Our target is a bacterial peptidase, or possibly one domain of it. The site in question is a mostly helical surface, where hydrophobic side chains lie alongside aspartates and the start of the target's chain.

The target's sequence: MIISFKHKGIEQFFETGSKKGIQADHASKLARLLDRLDSSTSPKDMDLPAYRLHTLKGREKGRWSVWVNGNWRLTFEFEGENVILVDYEDYH

The starting design, a 67-residue minibinder: MSREDRRRRAERVERYVEVLRELRREGRLKGLRMFVMVAALRQRVGGASEAEAFAAVAEFRKRYMMQ

Computed backbone of the complex, before any changes:
Amino acid sequence: MIISFKHKGIEQFFETGSKKGIQADHASKLARLLDRLDSSTSPKDMDLPAYRLHTLKGREKGRWSVWVNGNWRLTFEFEGENVILVDYEDYH
Amino acid sequence: MSREDRRRRAERVERYVEVLRELRREGRLKGLRMFVMVAALRQRVGGASEAEAFAAVAEFRKRYMMQ
């Protein structure tokens, strides 16, 4: 279950459906990713080929990344079976 | 928004929570996926606004997890 966000726009999208803080053309993909992430209990539940799941390194060690569109990623970490610090990032 | 408008919206949201319970009892709603439940509610209630559907699903999920 997702219990915290780093990104205000993606938080508002998940909680209210507002697209003001996201790219509108990402909305369908983000809805599917967020719904699956919210149902996930471990990183393995996000391990689909199209998602390009991988771990991050350096100061983001312990975080995971999935592909949204173009350079955009959804990033997060697990705290037990819960998901925390969900972020929506442009990886130019 | 007036006090009366907020009261009427709260009543609609409460009715939508009951619709979600009905869908679940009918086997037409499984799991707790936010966007799936919003779509199912709006399909059943053709006039439900997106904002009110999200509010109802959020309330439904909150009550379900407190059991």
């Amino acid at each position: 279950m997702i219990i915290s966000f780093k990104h205000k726009g993606i938080e508002q999208f998940f909680e209210t459906g507002s697209k003001k803080g996201i790219q509108a053309d990402h909305a369908s993909k983000l809805a599917r990713l967020l719904d699956r992430l919210d149902s996930s209990t471990s990183p393995k539940d996000m391990d689909l080929p199209a998602y390009r799941l991988h771990t991050l390194k350096g100061r983001e060690k312990g975080r995971w990344s999935v592909w949204v569109n173009g350079n955009w990623r959804l990033t997060f970490e697990f705290e037990g079976e819960n998901v925390i610090l969900v972020d929506y990032e442009d990886y130019h | 928004m007036s006090r009366e408008d907020r009261r009427r919206r709260a009543e609609r949201v409460e009715r939508y929570v009951e619709v979600l319970r009905e869908l679940r009892r009918e086997g037409r709603l499984k799991g707790l996926r936010m966007f799936v439940m919003v779509a199912a509610l709006r399909q059943r209630v053709g006039g439900a606004s997106e904002a009110e559907a999200f509010a109802a699903v959020a309330e439904f999920r909150k009550r379900y997890m407190m059991q």

Every structure and binding effect here came from computation, not from measurement.

In the starting model, the binder's second helix met the target through M34, F35 and V36, whose backbones all hydrogen-bonded to target D35. Just before them, binder R33 reached over from a loop. The binder's third helix supplied F54, R61 and M65. Each candidate carried one swap and was compared with the working design, meaning the best sequence up to that point.

We begin with M34W, which, it would seem, left predicted affinity far lower. The binder's methionine had rested against target F14 while its backbone bonded to target D35. With tryptophan, the binder could not be placed on the target with any confidence. A broad, rigid ring may not fit where a slender, flexible chain did.

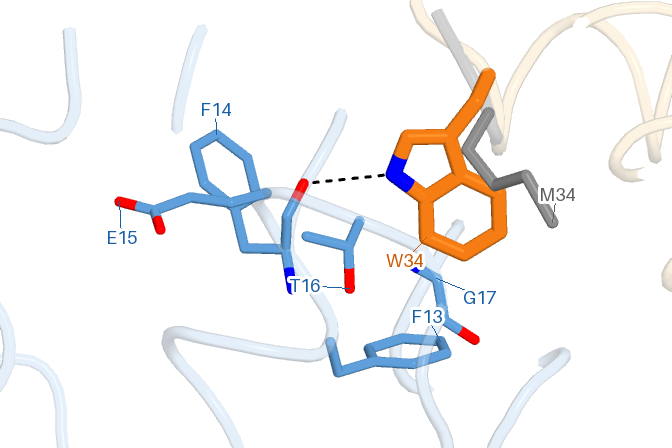
M34W near target F13, F14 and E15, with the old binder laid onto the new pose, the old side chain gray, the new one orange and target residues blue. The close-ups each come from a single predicted structure, whose polar contacts are dashed; a bond that most other predictions lack is treated as absent in the text.

The F35K variant, one position along, was predicted to bind far worse. The binder's phenylalanine had nestled among target F13, F14, A31, L34 and D35, and lysine gave no reliable complex. That patch is largely nonpolar, so burying a charge there was probably costly, even with an aspartate at its edge.

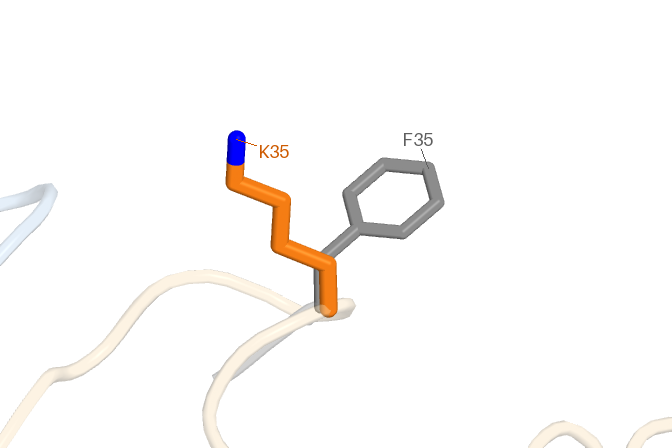
F35K, with the old binder laid onto the new pose.

Predicted affinity for the F35N variant went down sharply. Asparagine is uncharged, yet the binder's placement was again uncertain. A short, polar amide was presumably a poor substitute for a ring lying against the target's F13 and F14.

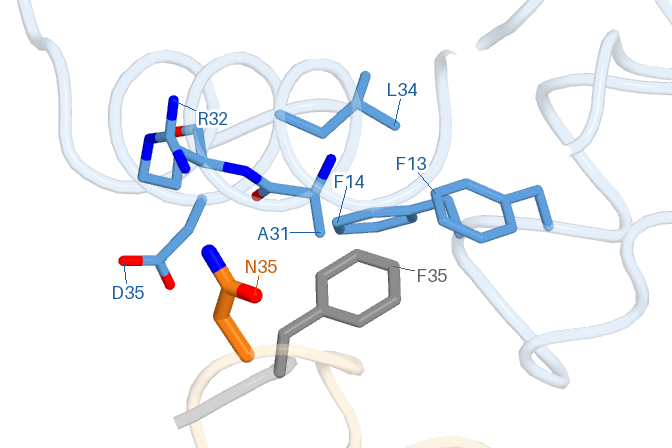
F35N among target F13, F14, A31, L34 and D35.

Where F35A was made, the binder's computed affinity fell steeply, and no convincing pose emerged. Alanine brings neither charge nor polarity; it simply removes the ring. The likeliest common thread at this position was therefore the loss of a large hydrophobic surface, and the working design kept F35.

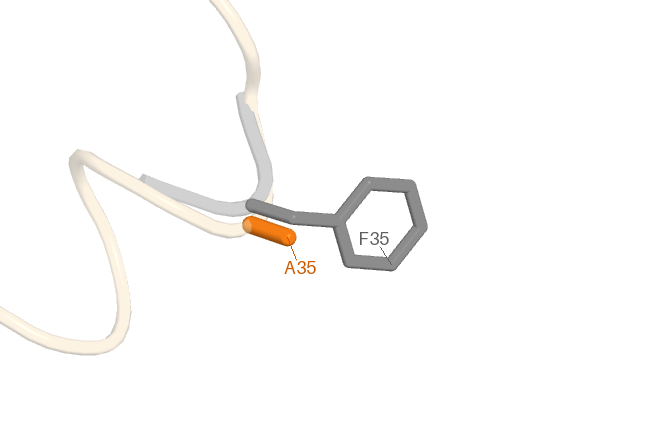
F35A, with the earlier binder superimposed on the new pose.

What R33G did to predicted binding was strengthen it greatly. In the binder's loop, arginine had leaned on target D35 and hydrogen-bonded to target S39, but it had also sat near another positive charge, target R36. Glycine only grazed target D35 and D38, and the gains appeared elsewhere. The backbone of binder M34 now bonded to target D38, while binder R61 settled against target M1 and bonded to the backbone of target I2.

Removing the repulsion, the bulk or both may have let the binder seat more closely, perhaps helped by glycine's backbone freedom. So a side chain can make respectable contacts and still be a burden. This candidate became the working design.

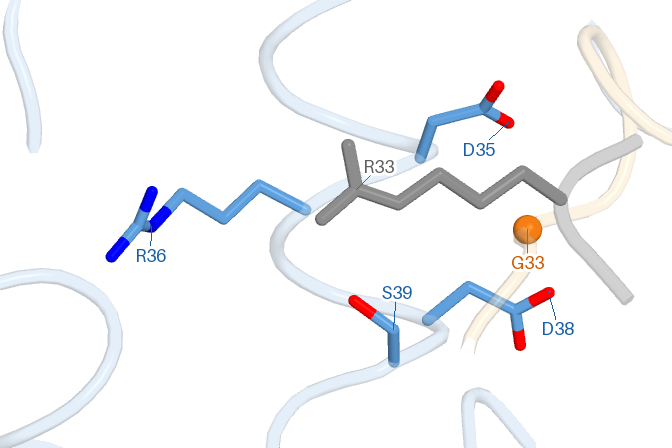
R33G beside target D35, R36, D38 and S39.

Over in the third helix, R61Y seemed to leave modelled affinity much lower. The binder's arginine had been busy, lying against target M1 and F14, bonding to the backbone of target I2 and forming a salt bridge with target D38. Tyrosine yielded no trustworthy pose. Its stiff, neutral ring cannot make that salt bridge, which may explain part of the loss.

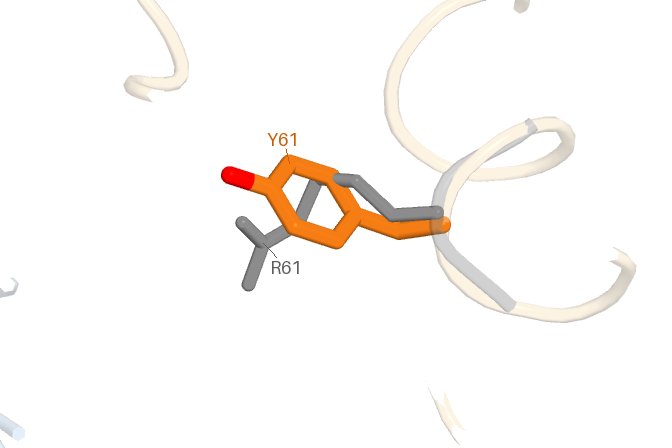
R61Y, with the old binder overlaid on the new pose.

The F54A variant bound the target far worse, by prediction. From the binder's third helix, F54 had covered target E15, T16 and G17, where a helix gives way to a loop. With alanine, the complex could not be modelled confidently. Those target residues are hardly greasy, but their backbone and side-chain carbons plausibly offered a shelf for a flat ring.

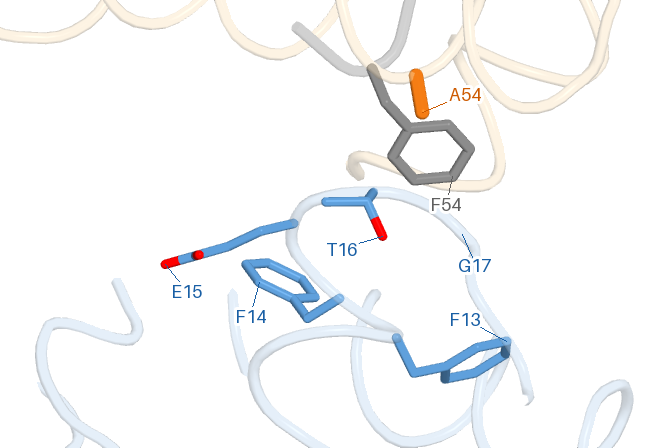
F54A with the target stretch from F13 to G17.

Back in the loop, predicted affinity for the G33H variant went down a long way. Histidine touched target D35 more fully than glycine had and hydrogen-bonded to its backbone. Meanwhile, binder M34 lost its bond to target D38, and binder R61 lost its hold on target M1 and I2. These were the very contacts that had arrived with glycine. Since histidine is usually neutral, this suggested that arginine's trouble had involved bulk or backbone shape, and not charge alone.

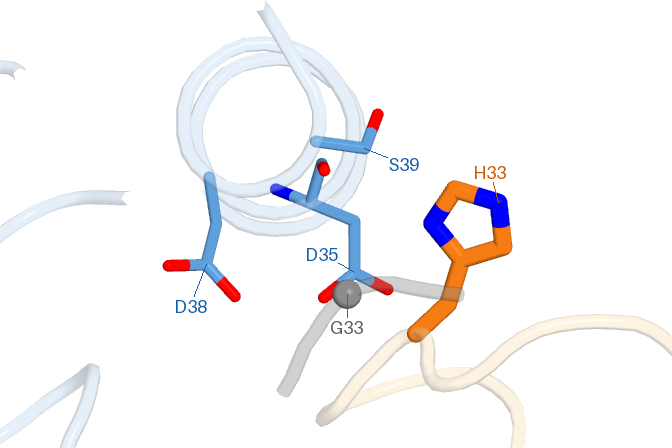
G33H next to target D35, D38 and S39.

Where R61I was made, expected affinity dropped heavily, and the binder found no dependable position. Isoleucine is short, branched and nonpolar. It might offer some packing, but it has nothing to replace arginine's polar links to target D38 and the backbone of target I2.

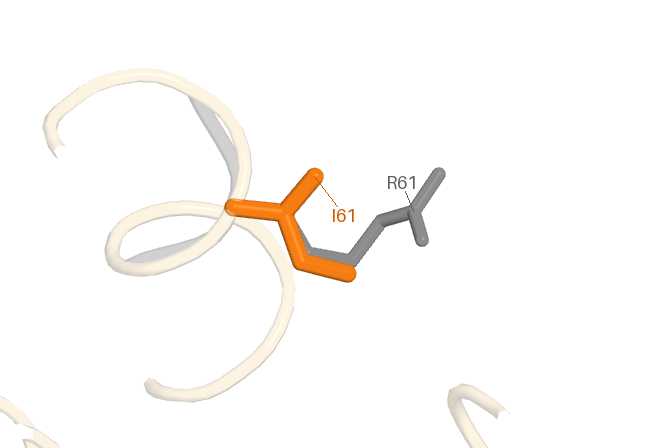
R61I, with the previous binder laid over the new pose.

What R61K did to computed binding was weaken it, though less severely. Lysine kept the salt bridge with target D38 but gave up the contacts with target M1, I2 and F14. The effect also spread: binder M34 lost its contact with target E15 and its backbone bond to target D38, and binder M65 came away from target M1. Positive charge apparently did only part of the job, with arginine's reach and broad hydrogen-bonding head doing the rest.

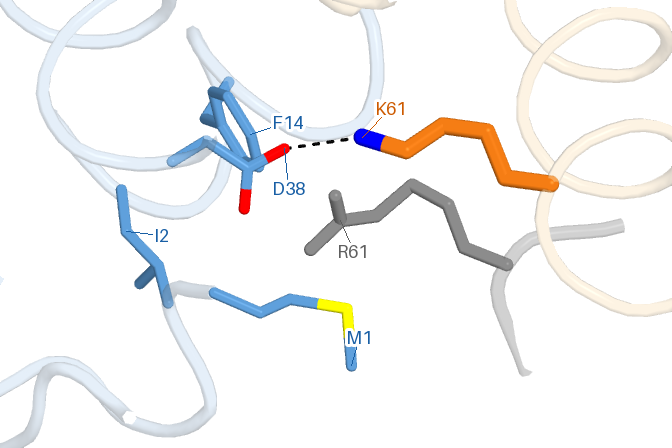
R61K with target M1, I2, F14 and D38.

It would seem that F54V left predicted affinity far lower. Valine is hydrophobic and larger than alanine, but it too produced no credible complex. It was probably too short to cover target E15, T16 and G17 as the ring had.

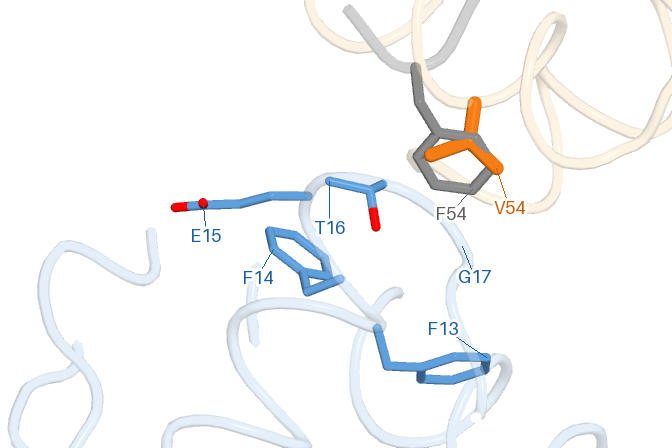
F54V alongside target residues F13 through G17.

The V36S variant was predicted to bind the target far better. In the binder's second helix, valine had engaged target D35 through its backbone alone. Serine kept that bond and added one from its side chain to the same aspartate. A small hydroxyl is a natural partner for a carboxylate, and it likely helped satisfy a charge partly shielded from water by the binder. The working design now carried both R33G and V36S.

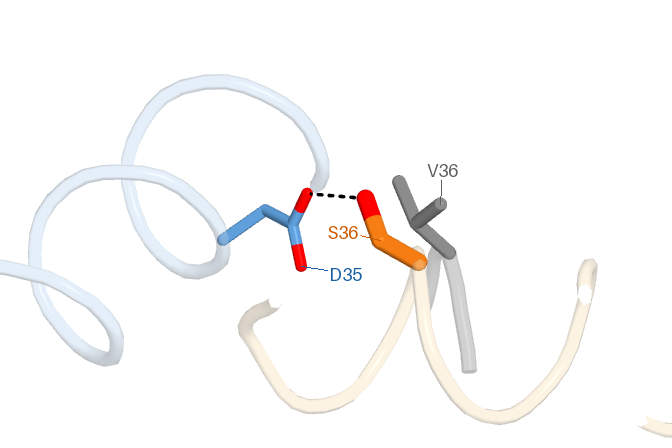
V36S and target D35.

On this new background, predicted affinity for the R61I variant again went down sharply. Arginine had still been engaging target M1, I2, F14 and D38, and isoleucine left the pose in doubt. The serine's added bond evidently could not make up for that loss.

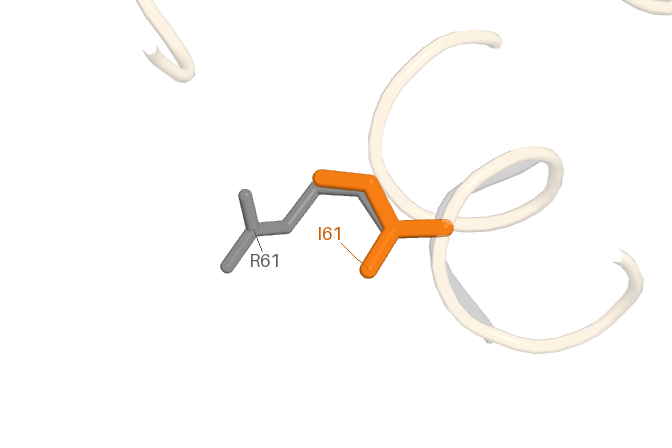
R61I in the serine-bearing binder, with the old binder laid onto the new pose.

Where M65R was made, the binder's modelled affinity fell. This methionine, late in the third helix, had lain against target M1, whereas arginine made no lasting contact with the target. A nonpolar contact had presumably been traded for a side chain that preferred water.

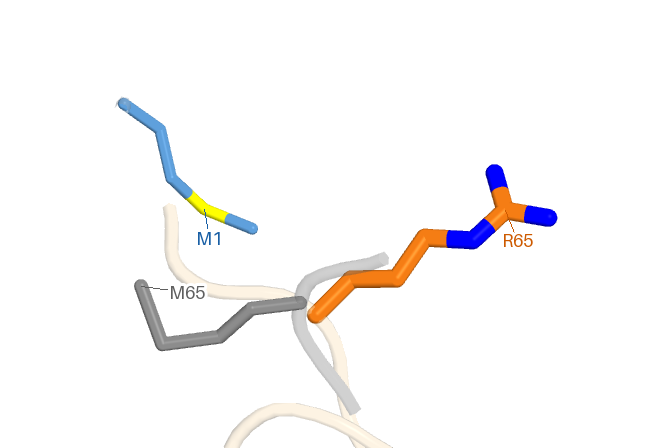
M65R near target M1.

What M66I did to predicted binding was leave it about as it was. In the loop after the binder's third helix, methionine had touched target M1, and isoleucine touched both M1 and I3 of the target. The extra contact brought no clear benefit, for reasons the contacts alone did not reveal. The working design kept M66.

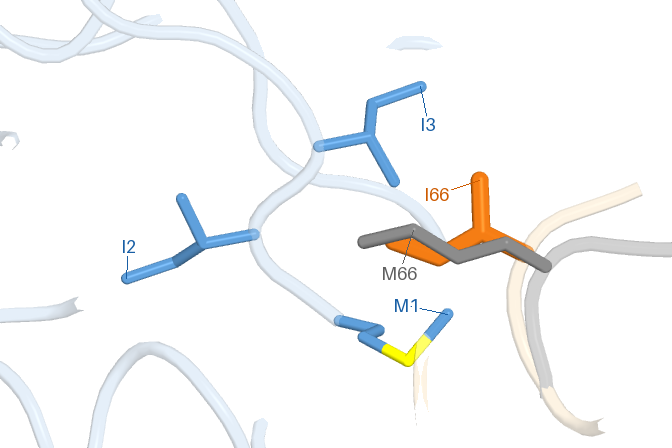
M66I beside target M1, I2 and I3.

R61E appeared to leave computed affinity far lower, with no well-defined complex. The swap put a negative charge where the binder's arginine had paired with target D38. Attraction probably turned to repulsion, on top of losing the arginine's fit against target M1, I2 and F14.

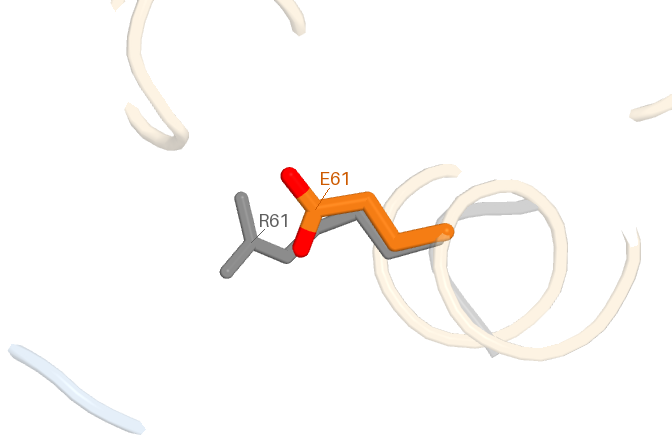
R61E, with the old binder superimposed on the new pose.

The F54A variant, this time made with S36 in place, was again expected to bind far worse. Here the contacts could be compared directly. The binder's phenylalanine had spanned target F14, E15, T16 and G17, while alanine reached only target T16. That supported the idea that this position depended on the breadth of the ring.

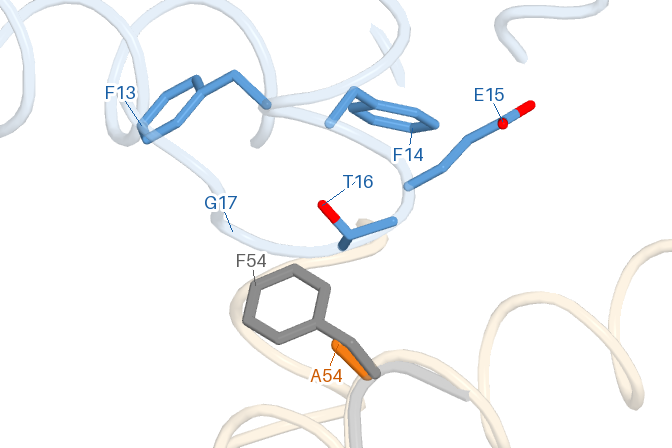
F54A in the serine-bearing binder, with target F13 through G17.

The best design overall was thus the one combining R33G and V36S. Its interface was modelled with confidence, and its predicted binding was far better than that of the start.

Its sequence: MSREDRRRRAERVERYVEVLRELRREGRLKGLGMFSMVAALRQRVGGASEAEAFAAVAEFRKRYMMQ

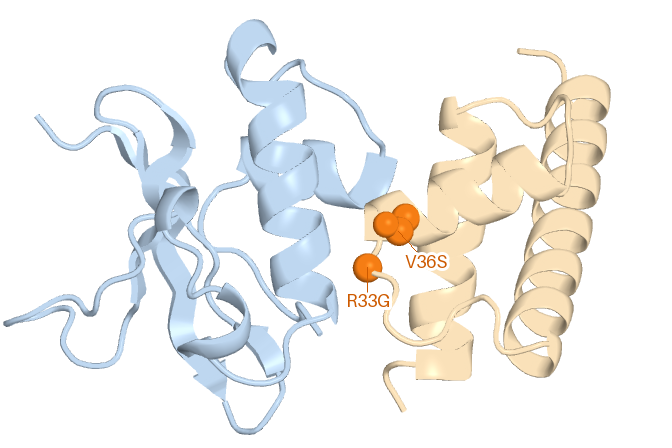
The whole final complex, with the target pale blue, the binder pale orange and the side chains that differ from the start as orange spheres.

So what does this target want from a binder? The predictions favored a large hydrophobic ring at binder position 35, set among target F13, F14, A31 and L34, and another at 54, spread over target F14 to G17. They favored arginine at binder position 61, where it paired with target D38 and also held the start of the target's chain, a combination even lysine did not match. Around target D35, they favored backbone hydrogen bonds from binder positions 34 to 36, with a serine hydroxyl at 36 and glycine at 33 apparently making room. Methionine suited binder positions 34 and 65, while 66 accepted methionine or isoleucine.

The things to avoid in the binder, by the same predictions, were bulky side chains at 33, tryptophan at 34, small or polar replacements at 35, short side chains at 54, giving up the arginine at 61, and putting one at 65.